The target is a phycobilisome protein, or possibly one domain of it.

Target sequence: MNRDDLIRSAGGLAQPQADAAEEFQQKMDALAAELNRQMLQRPDLERLIGPDNQEMMQDNSRNFCRFMSSQFRAYEPVALVETALWVFRAYRAHGFQITYWPAYLDTFAEISRAQLSGKAFGQIYPFLEWLILQIPALVAISDQELAQPLPEDLPHE

Starting binder sequence: EAIREVIRALFRIADRFVKLLPEEKAESKSDDEEAEKMYWEILNITWDLTVAAQDGDDELLEEALSSVDDEGESADEIADFLIELKREVR

Backbone model:
């Protein structure tokens, strides 16, 4: 699966209804805070994110929720895929482990199920499920792109 | 259409920062703590610019981001550009 295949797959996700997007936006700070609280309680957290990355992880939960809230209000599949790929490679470059992603996204999905209405969760969960299911492809593409040299740095020496 | 171009340009620029920063900090012998703070500041700004593009600033950001391809390419220069662009989006 390549980048264009991911974008095509993401195009199948349906724009949430306005009331679901509004509910997520109203609750997103609480969702991010609970996500951070649960992740910080994990005994294996330092293995997942590397040393000294706890504050960055907490910022990223708030950033992730703001980004997803924006997507739920006006869905753009290219933005979802490109942002997911960038996040995967930028965090890998700074010590986050591959196993962080399923732990993080599963935790967020469970928090969202518990705190959102059934209607809102039903409309936003397909996006979380898509991210979780695509983790292998997101990792493979992002790690390949992270390893590529800058174009002007290809010559030896 | 503008949002697609903005998002791709933004992450191409952010990728250049991610790749250049370790090389430049190794050459300058910068403190690892200082480089780590700069790294995370730019990632947060990149998130903010992504949300701004989705929330309606896509045409302004497209114009600004397309001009970066003609400038110098140090990690610090990219960082300064992104910091200033974040201020302009508000």
């Amino acid at each position: 699966m390549n980048r264009d295949d991911l974008i095509r797959s993401a195009g199948g996700l349906a724009q949430p209804q306005a009331d679901a997007a509004e509910e997520f936006q109203q609750k997103m700070d609480a969702l991010a805070a609970e996500l951070n609280r649960q992740m910080l309680q994990r005994p294996d957290l330092e293995r997942l994110i590397g040393p000294d990355n706890q504050e960055m992880m907490q910022d990223n939960s708030r950033n992730f929720c703001r980004f997803m809230s924006s997507q739920f209000r006006a869905y753009e599949p290219v933005a979802l895929v490109e942002t997911a790929l960038w996040v995967f490679r930028a965090y890998r470059a700074h010590g986050f482990q591959i196993t962080y992603w399923p732990a993080y996204l599963d935790t967020f999905a469970e928090i969202s199920r518990a705190q959102l209405s059934g209607k809102a969760f039903g409309q936003i969960y397909p996006f979380l499920e898509w991210l979780i299911l695509q983790i292998p492809a997101l990792v493979a593409i992002s790690d390949q792109e992270l390893a590529q040299p800058l174009p002007e740095d290809l010559p030896h020496e | 259409e503008a949002i697609r171009e903005v998002i791709r340009a933004l992450f191409r620029i952010a990728d250049r920062f991610v790749k250049l920063l370790p090389e430049e900090k190794a050459e300058s012998k910068s403190d690892d703590e200082e480089a780590e703070k700069m790294y995370w500041e730019i990632l947060n700004i990149t998130w903010d610019l992504t949300v701004a593009a989705q929330d309606g600033d896509d045409e302004l950001l497209e114009e600004a981001l397309s001009s970066v391809d003609d400038e110098g390419e140090s990690a610090d220069e990219i960082a300064d550009f992104l910091i200033e662009l974040k201020r302009e989006v508000r």

All structures and binding effects here are predictions from computer models of the interface, not measurements.

## Trial 1: Position 40

The binder's Trp40, on its second helix, rests against the target's Met56. How does Trp40 to Lys alter the modelled interaction?

Prediction: The interaction is enhanced. Lys40 keeps the contact with Met56 and adds a salt bridge to the target's Glu55. Lysine probably suits this spot because its carbon chain can lie against methionine while its charged tip reaches an acidic neighbour. This variant becomes the working design.

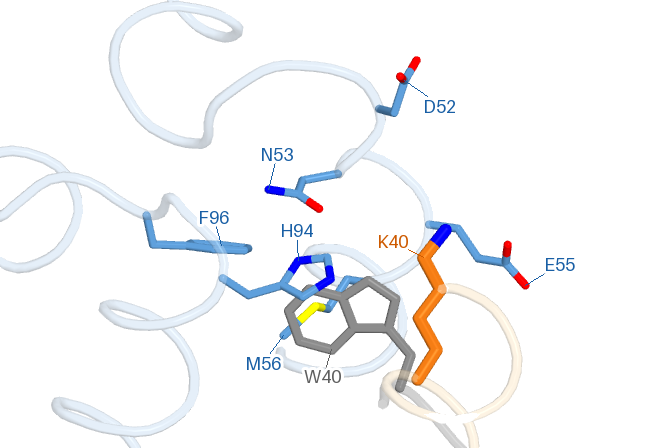
Trp40 to Lys, with the old side chain in gray, the new one in orange, and target residues including Glu55 and Met56 in blue. In every panel, a dashed line is a polar contact in that particular model; the text follows the consensus of the predictions, so the two can differ.

## Trial 2: Positions 40, 47 and 54

The binder's Lys40 meets the target's Glu55 and Met56. Its Trp47 sits among the target's Asn63, Phe64, Phe67, Thr83, Trp86 and Val87 and hydrogen-bonds to Tyr91, while its Gln54 lies against Phe67 and hydrogen-bonds to Ser70 and Gln71. Does binding rise after Lys40 to Tyr, Trp47 to Leu and Gln54 to Leu?

Prediction: No, it falls sharply, and the working design stays. Tyr40 trades the salt bridge for hydrogen bonds to the target's Asp52 backbone and Asn53. Leu54 keeps its neighbours without the hydrogen bonds, and Leu47 reaches only Asn63. Emptying the tryptophan's pocket is the likeliest cause, though the mutations are not separated.

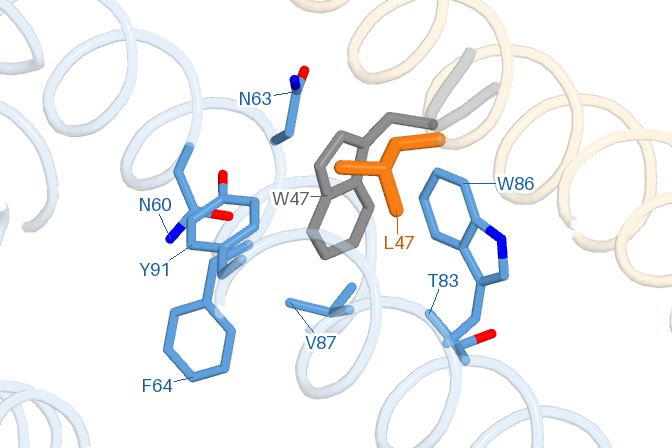
Trp47 to Leu, with the target's Asn63, Phe64, Trp86, Val87 and Tyr91.

## Trial 3: Positions 44, 48 and 71

The binder's Asn44 hydrogen-bonds to the target's Asp59 and Asn63, and its Asp48 pairs with the target's Arg66. Its Glu71, in a loop, has no lasting target contact. What is the impact of Asn44 to Lys, Asp48 to Ile and Glu71 to Leu?

Prediction: Binding strength decreases greatly, and the variant is dropped. The model cannot place it reliably on the target. Disrupting neighbouring polar contacts could explain this, but no single mutation can be blamed.

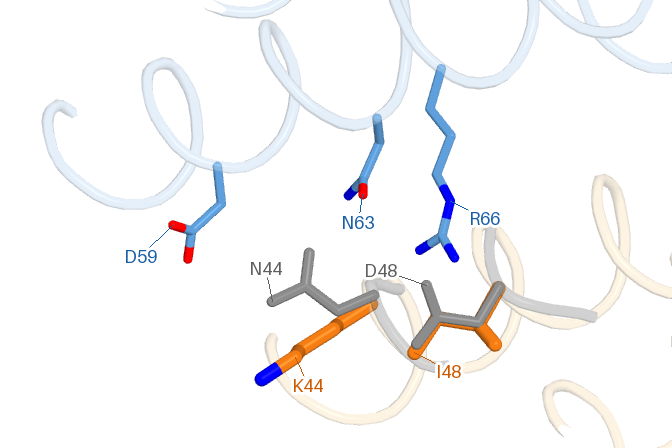
Asn44 to Lys and Asp48 to Ile, with the target's Asp59, Asn63 and Arg66.

## Trial 4: Positions 8, 11 and 54

On the binder's first helix, Arg8 forms a salt bridge with the target's Glu82, and Phe11 lies against Glu82, Thr83 and Trp86. The binder's Gln54 hydrogen-bonds to the target's Ser70 and Gln71. Do Arg8 to Ala, Phe11 to Tyr and Gln54 to Ile cost anything?

Prediction: No, binding holds, and the working design is unchanged. Ala8 loses the salt bridge, Tyr11 adds a hydrogen bond to the target's Thr83, and Ile54 gives up its hydrogen bonds but reaches Ala79. Either the lost contacts matter little or the gains offset them.

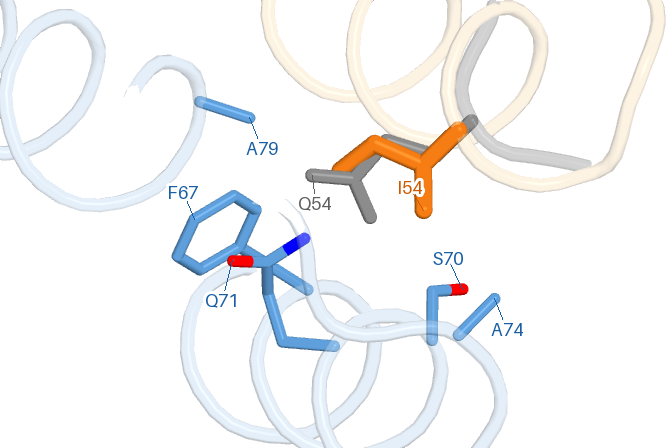
Gln54 to Ile, with the target's Phe67, Ser70, Gln71 and Ala79.

## Trial 5: Position 12

The binder's Arg12 leans on Leu154, near the end of the target chain. Could Arg12 to Thr weaken the interaction?

Prediction: Unlikely; it should stay similar. The shorter Thr12 has no consistent partner on the target, suggesting that the Leu154 contact contributes little. The mutation is not kept.

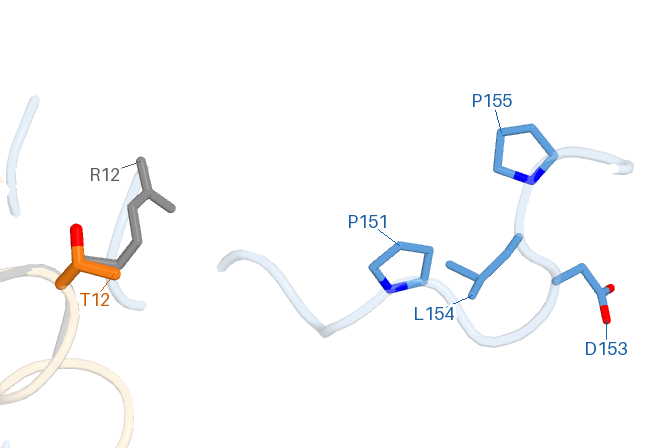
Arg12 to Thr, beside the target's Pro151, Asp153, Leu154 and Pro155.

## Trial 6: Position 47

The binder's Trp47 fills the largely hydrophobic pocket around the target's Phe64, Phe67, Trp86 and Val87, hydrogen-bonding to Tyr91. How does Trp47 to His alter the modelled interaction?

Prediction: It is severely diminished, and no dependable bound arrangement emerges. Histidine is aromatic and can donate a hydrogen bond, but it is smaller and more polar. Together with the leucine variant, this suggests that the pocket needs tryptophan's broad ring system. The working design keeps Trp47.

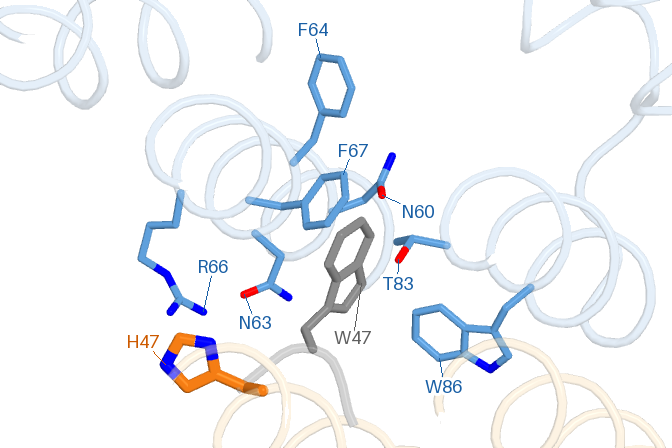
Trp47 to His, laid onto the earlier design's pose, with the target's Phe64, Phe67, Thr83 and Trp86.

## Trial 7: Position 44

One helical turn from Trp47, the binder's Asn44 hydrogen-bonds to the target's Asp59 and Asn63. Does binding rise after Asn44 to Ala?

Prediction: No, it falls steeply. Ala44 only grazes Asn63 and has no side-chain group for hydrogen bonding. Asparagine's short amide, both a donor and an acceptor, appears to fit these polar partners closely, which may also bear on the lysine result in trial 3. Asn44 stays.

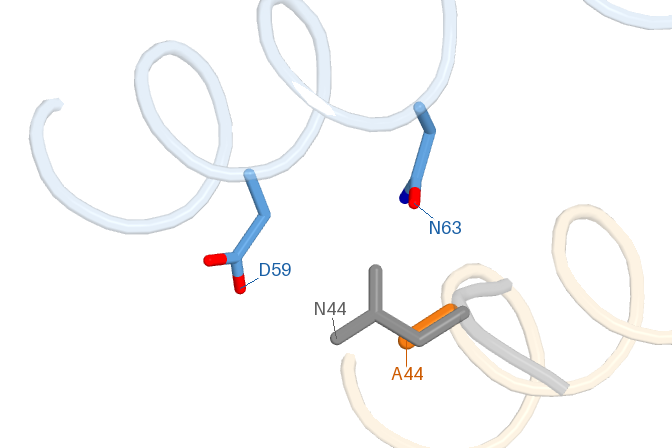
Asn44 to Ala, facing the target's Asp59 and Asn63.

## Trial 8: Positions 43, 51 and 55

The binder's Leu43 touches the target's Met56 and Tyr91, and its Val51 touches Arg66 and Phe67. Its Asp55 hydrogen-bonds to the target's Ser70 and forms a salt bridge with Arg73. What is the impact of Leu43 to Asn, Val51 to Ile and Asp55 to Asn?

Prediction: Binding strength is essentially unaffected, and none of these is kept. Asn43 makes only light contact, Ile51 retains valine's partners, and Asn55 hydrogen-bonds to both Ser70 and Arg73. The conservative changes at 51 and 55 probably preserve enough of the original chemistry, though compensation could hide a loss at 43.

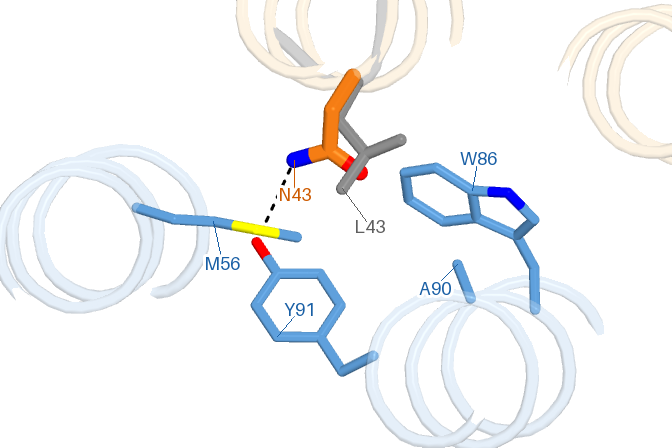
Leu43 to Asn, with the target's Met56, Trp86, Ala90 and Tyr91.

## Trial 9: Positions 12, 20 and 36

The binder's Arg12 and Leu20 rest on the target's Leu154 and Leu150, respectively, and its Glu36 hydrogen-bonds to the target's His94. Do Arg12 to Ser, Leu20 to Tyr and Glu36 to Met cost anything?

Prediction: Yes, much binding is lost, so the working design stands. Ser12 loses contact, Tyr20 merely brushes Leu150, and Met36 lies against His94 without a hydrogen bond. Since a small residue at 12 is tolerated in trial 5, suspicion falls more on the other mutations.

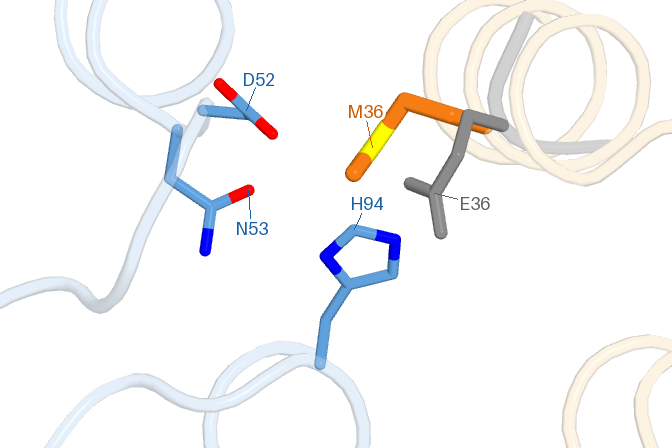
Glu36 to Met, with the target's Asp52, Asn53 and His94.

## Trial 10: Positions 3, 12 and 36

The binder's Ile3 touches the target's Glu76, its Arg12 touches Leu154, and its Glu36 bonds to His94. Could Ile3 to Met, Arg12 to Tyr and Glu36 to Met weaken the interaction?

Prediction: Unlikely; it should stay similar, and the variant is not adopted. Met3 still meets Glu76, and Met36 touches Asp52 and His94. Tyr12 spreads along the target's tail, hydrogen-bonding to the backbone of Pro151 and Glu152, yet these additions bring no net gain. Tolerance of Met36 here points tentatively to Tyr20 as the problem in trial 9.

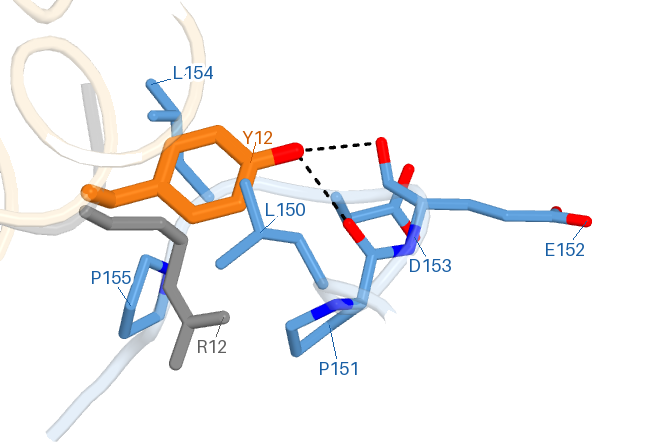
Arg12 to Tyr, along the target's Leu150 through Pro155.

## Trial 11: Positions 1, 7 and 15

The binder's Glu1 sits near the target's similarly charged Glu76. Its Ile7 contacts the target's Ala79 and Glu82, and its Asp15 forms a salt bridge with Arg89. How do Glu1 to Arg, Ile7 to Leu and Asp15 to Lys alter the modelled interaction?

Prediction: It is greatly diminished, with no trustworthy placement on the target. Lys15 would put a positive charge beside Arg89, turning attraction into repulsion. That is a plausible cause, although it is not tested alone. All three mutations are discarded.

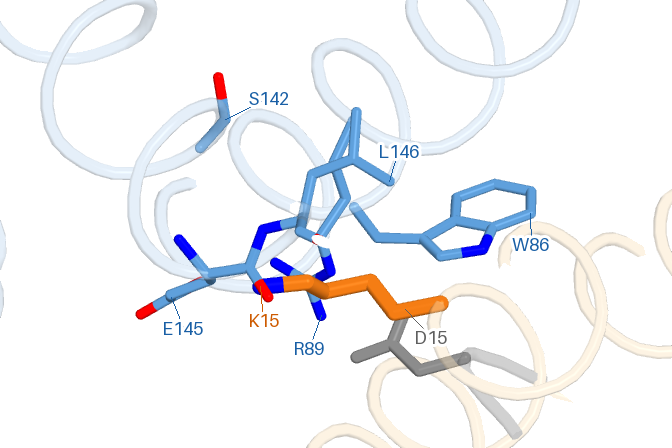
Asp15 to Lys, laid onto the earlier design's pose, with the target's Trp86, Arg89 and Glu145.

## Trial 12: Position 71

The binder's Glu71 lies in a loop and makes no persistent contact with the target. Does binding rise after Glu71 to Tyr?

Prediction: No, it falls markedly, and Glu71 stays. Tyr71 makes no lasting contact either, so the interface does not explain the result. An effect on the binder's own fold or charge is possible, and could also apply to Leu71 in trial 3.

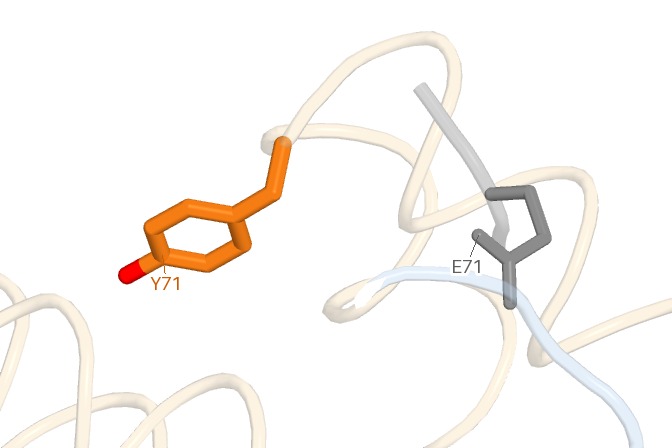
Glu71 to Tyr, with the old binder laid onto the new pose and no target residue near enough to draw.

## Trial 13: Positions 1, 46 and 54

The binder's Glu1 is close to the target's acidic Glu76, and its Thr46 rests on Trp86. Its Gln54 lies against the target's Phe67 and hydrogen-bonds to Ser70 and Gln71. What is the impact of Glu1 to Asn, Thr46 to Val and Gln54 to Leu?

Prediction: Binding strength increases, and this becomes the working design. Neutral Asn1 only skims Glu76, Val46 stays on Trp86, and Leu54 keeps glutamine's neighbours without its hydrogen bonds. Relieving charge repulsion and placing nonpolar groups against aromatic rings may both help, but the credit cannot be divided. Leu54 also appears in trial 2, so it is probably not the source of that decline.

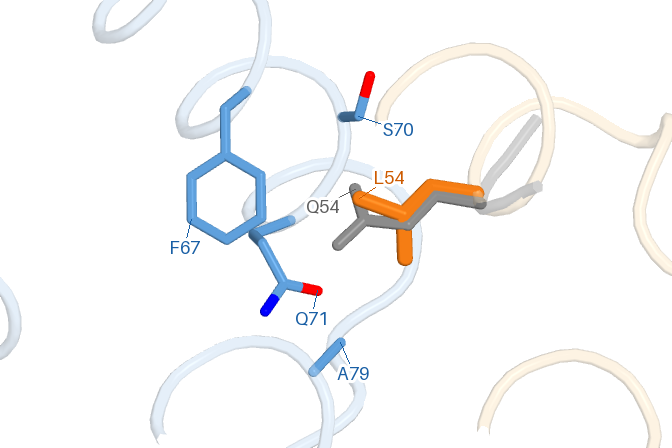
Gln54 to Leu, with the target's Phe67, Ser70, Gln71 and Ala79.

## Trial 14: Position 11

The binder's Phe11 nestles against the target's Glu82, Thr83 and Trp86. Does Phe11 to Leu cost anything?

Prediction: No, binding holds. Leu11 reaches the same residues, although the binder's Trp47 loses touch with Thr83 and Trp86. Given the tyrosine in trial 4, this site seems to accept bulky side chains with or without a ring. The working design retains Phe11.

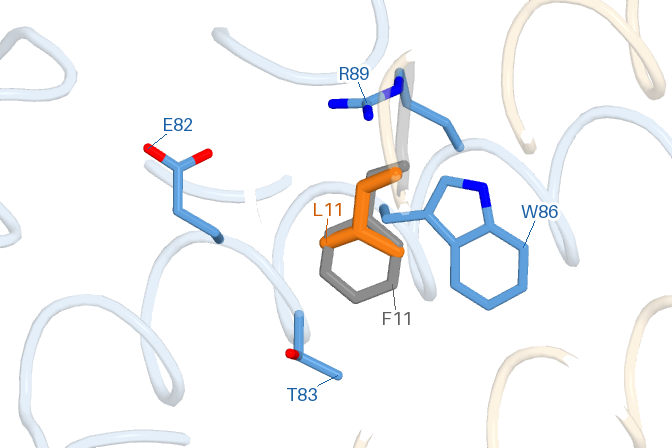
Phe11 to Leu, with the target's Glu82, Thr83, Trp86 and Arg89.

## Trial 15: Position 22

The binder's Pro22, in its first helix, has no regular contact with the target. Could Pro22 to Lys weaken the interaction?

Prediction: Unlikely; it should stay similar. Lys22 hydrogen-bonds to the backbone of the target's Ala93, while the binder's Lys19 loses its bond to the Gln148 backbone. These changes may cancel, and the mutation is not kept.

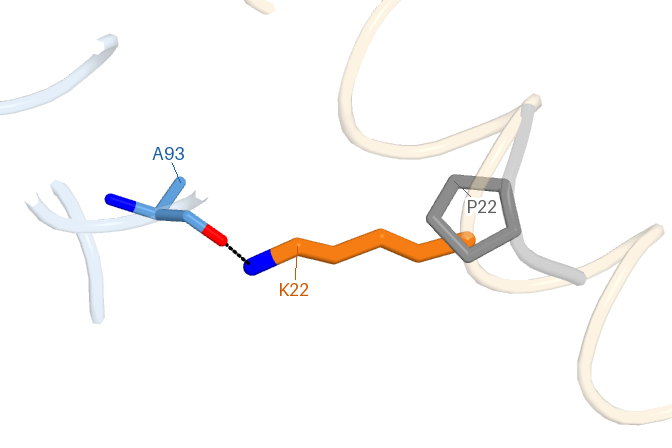
Pro22 to Lys, beside the target's Ala93.

## The final design

The best design overall comes from trial 13 and is predicted to bind better than the start. It carries Glu1 to Asn, Trp40 to Lys, Thr46 to Val and Gln54 to Leu.

Final binder sequence: NAIREVIRALFRIADRFVKLLPEEKAESKSDDEEAEKMYKEILNIVWDLTVAALDGDDELLEEALSSVDDEGESADEIADFLIELKREVR

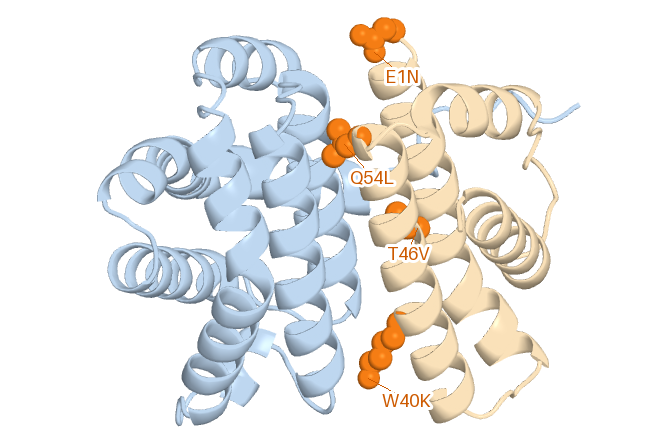
The whole final complex, with the target in pale blue, the binder in pale orange and the changed side chains as orange spheres.

## What this target wants

The predictions favor a binder built around Trp47, which fills the target's aromatic pocket, and Asn44, which hydrogen-bonds to the target's Asp59 and Asn63. Around this core, they favor nonpolar binder residues at 46 and 54, against the target's Trp86 and Phe67, and a neutral residue at 1, although these are supported only as a group. The binder's position 11 accepts phenylalanine or leucine.

At binder position 40, lysine is preferred to tryptophan. In the final model it lies on the target's Met56 and bonds to the Asp52 backbone rather than Glu55, so its exact polar partner may be secondary. The binder's Asp15, opposite the target's Arg89, and Asp48, near Arg66, are prudent to keep, as is Leu20, though none is tested alone.

The predictions argue against shrinking the binder's Trp47, removing the amide of Asn44, or putting a positive charge at 15. Extra contacts from binder positions 12 and 22 show no net benefit, and the sensitivity of its Glu71 warns that a residue away from the interface is not necessarily free to change.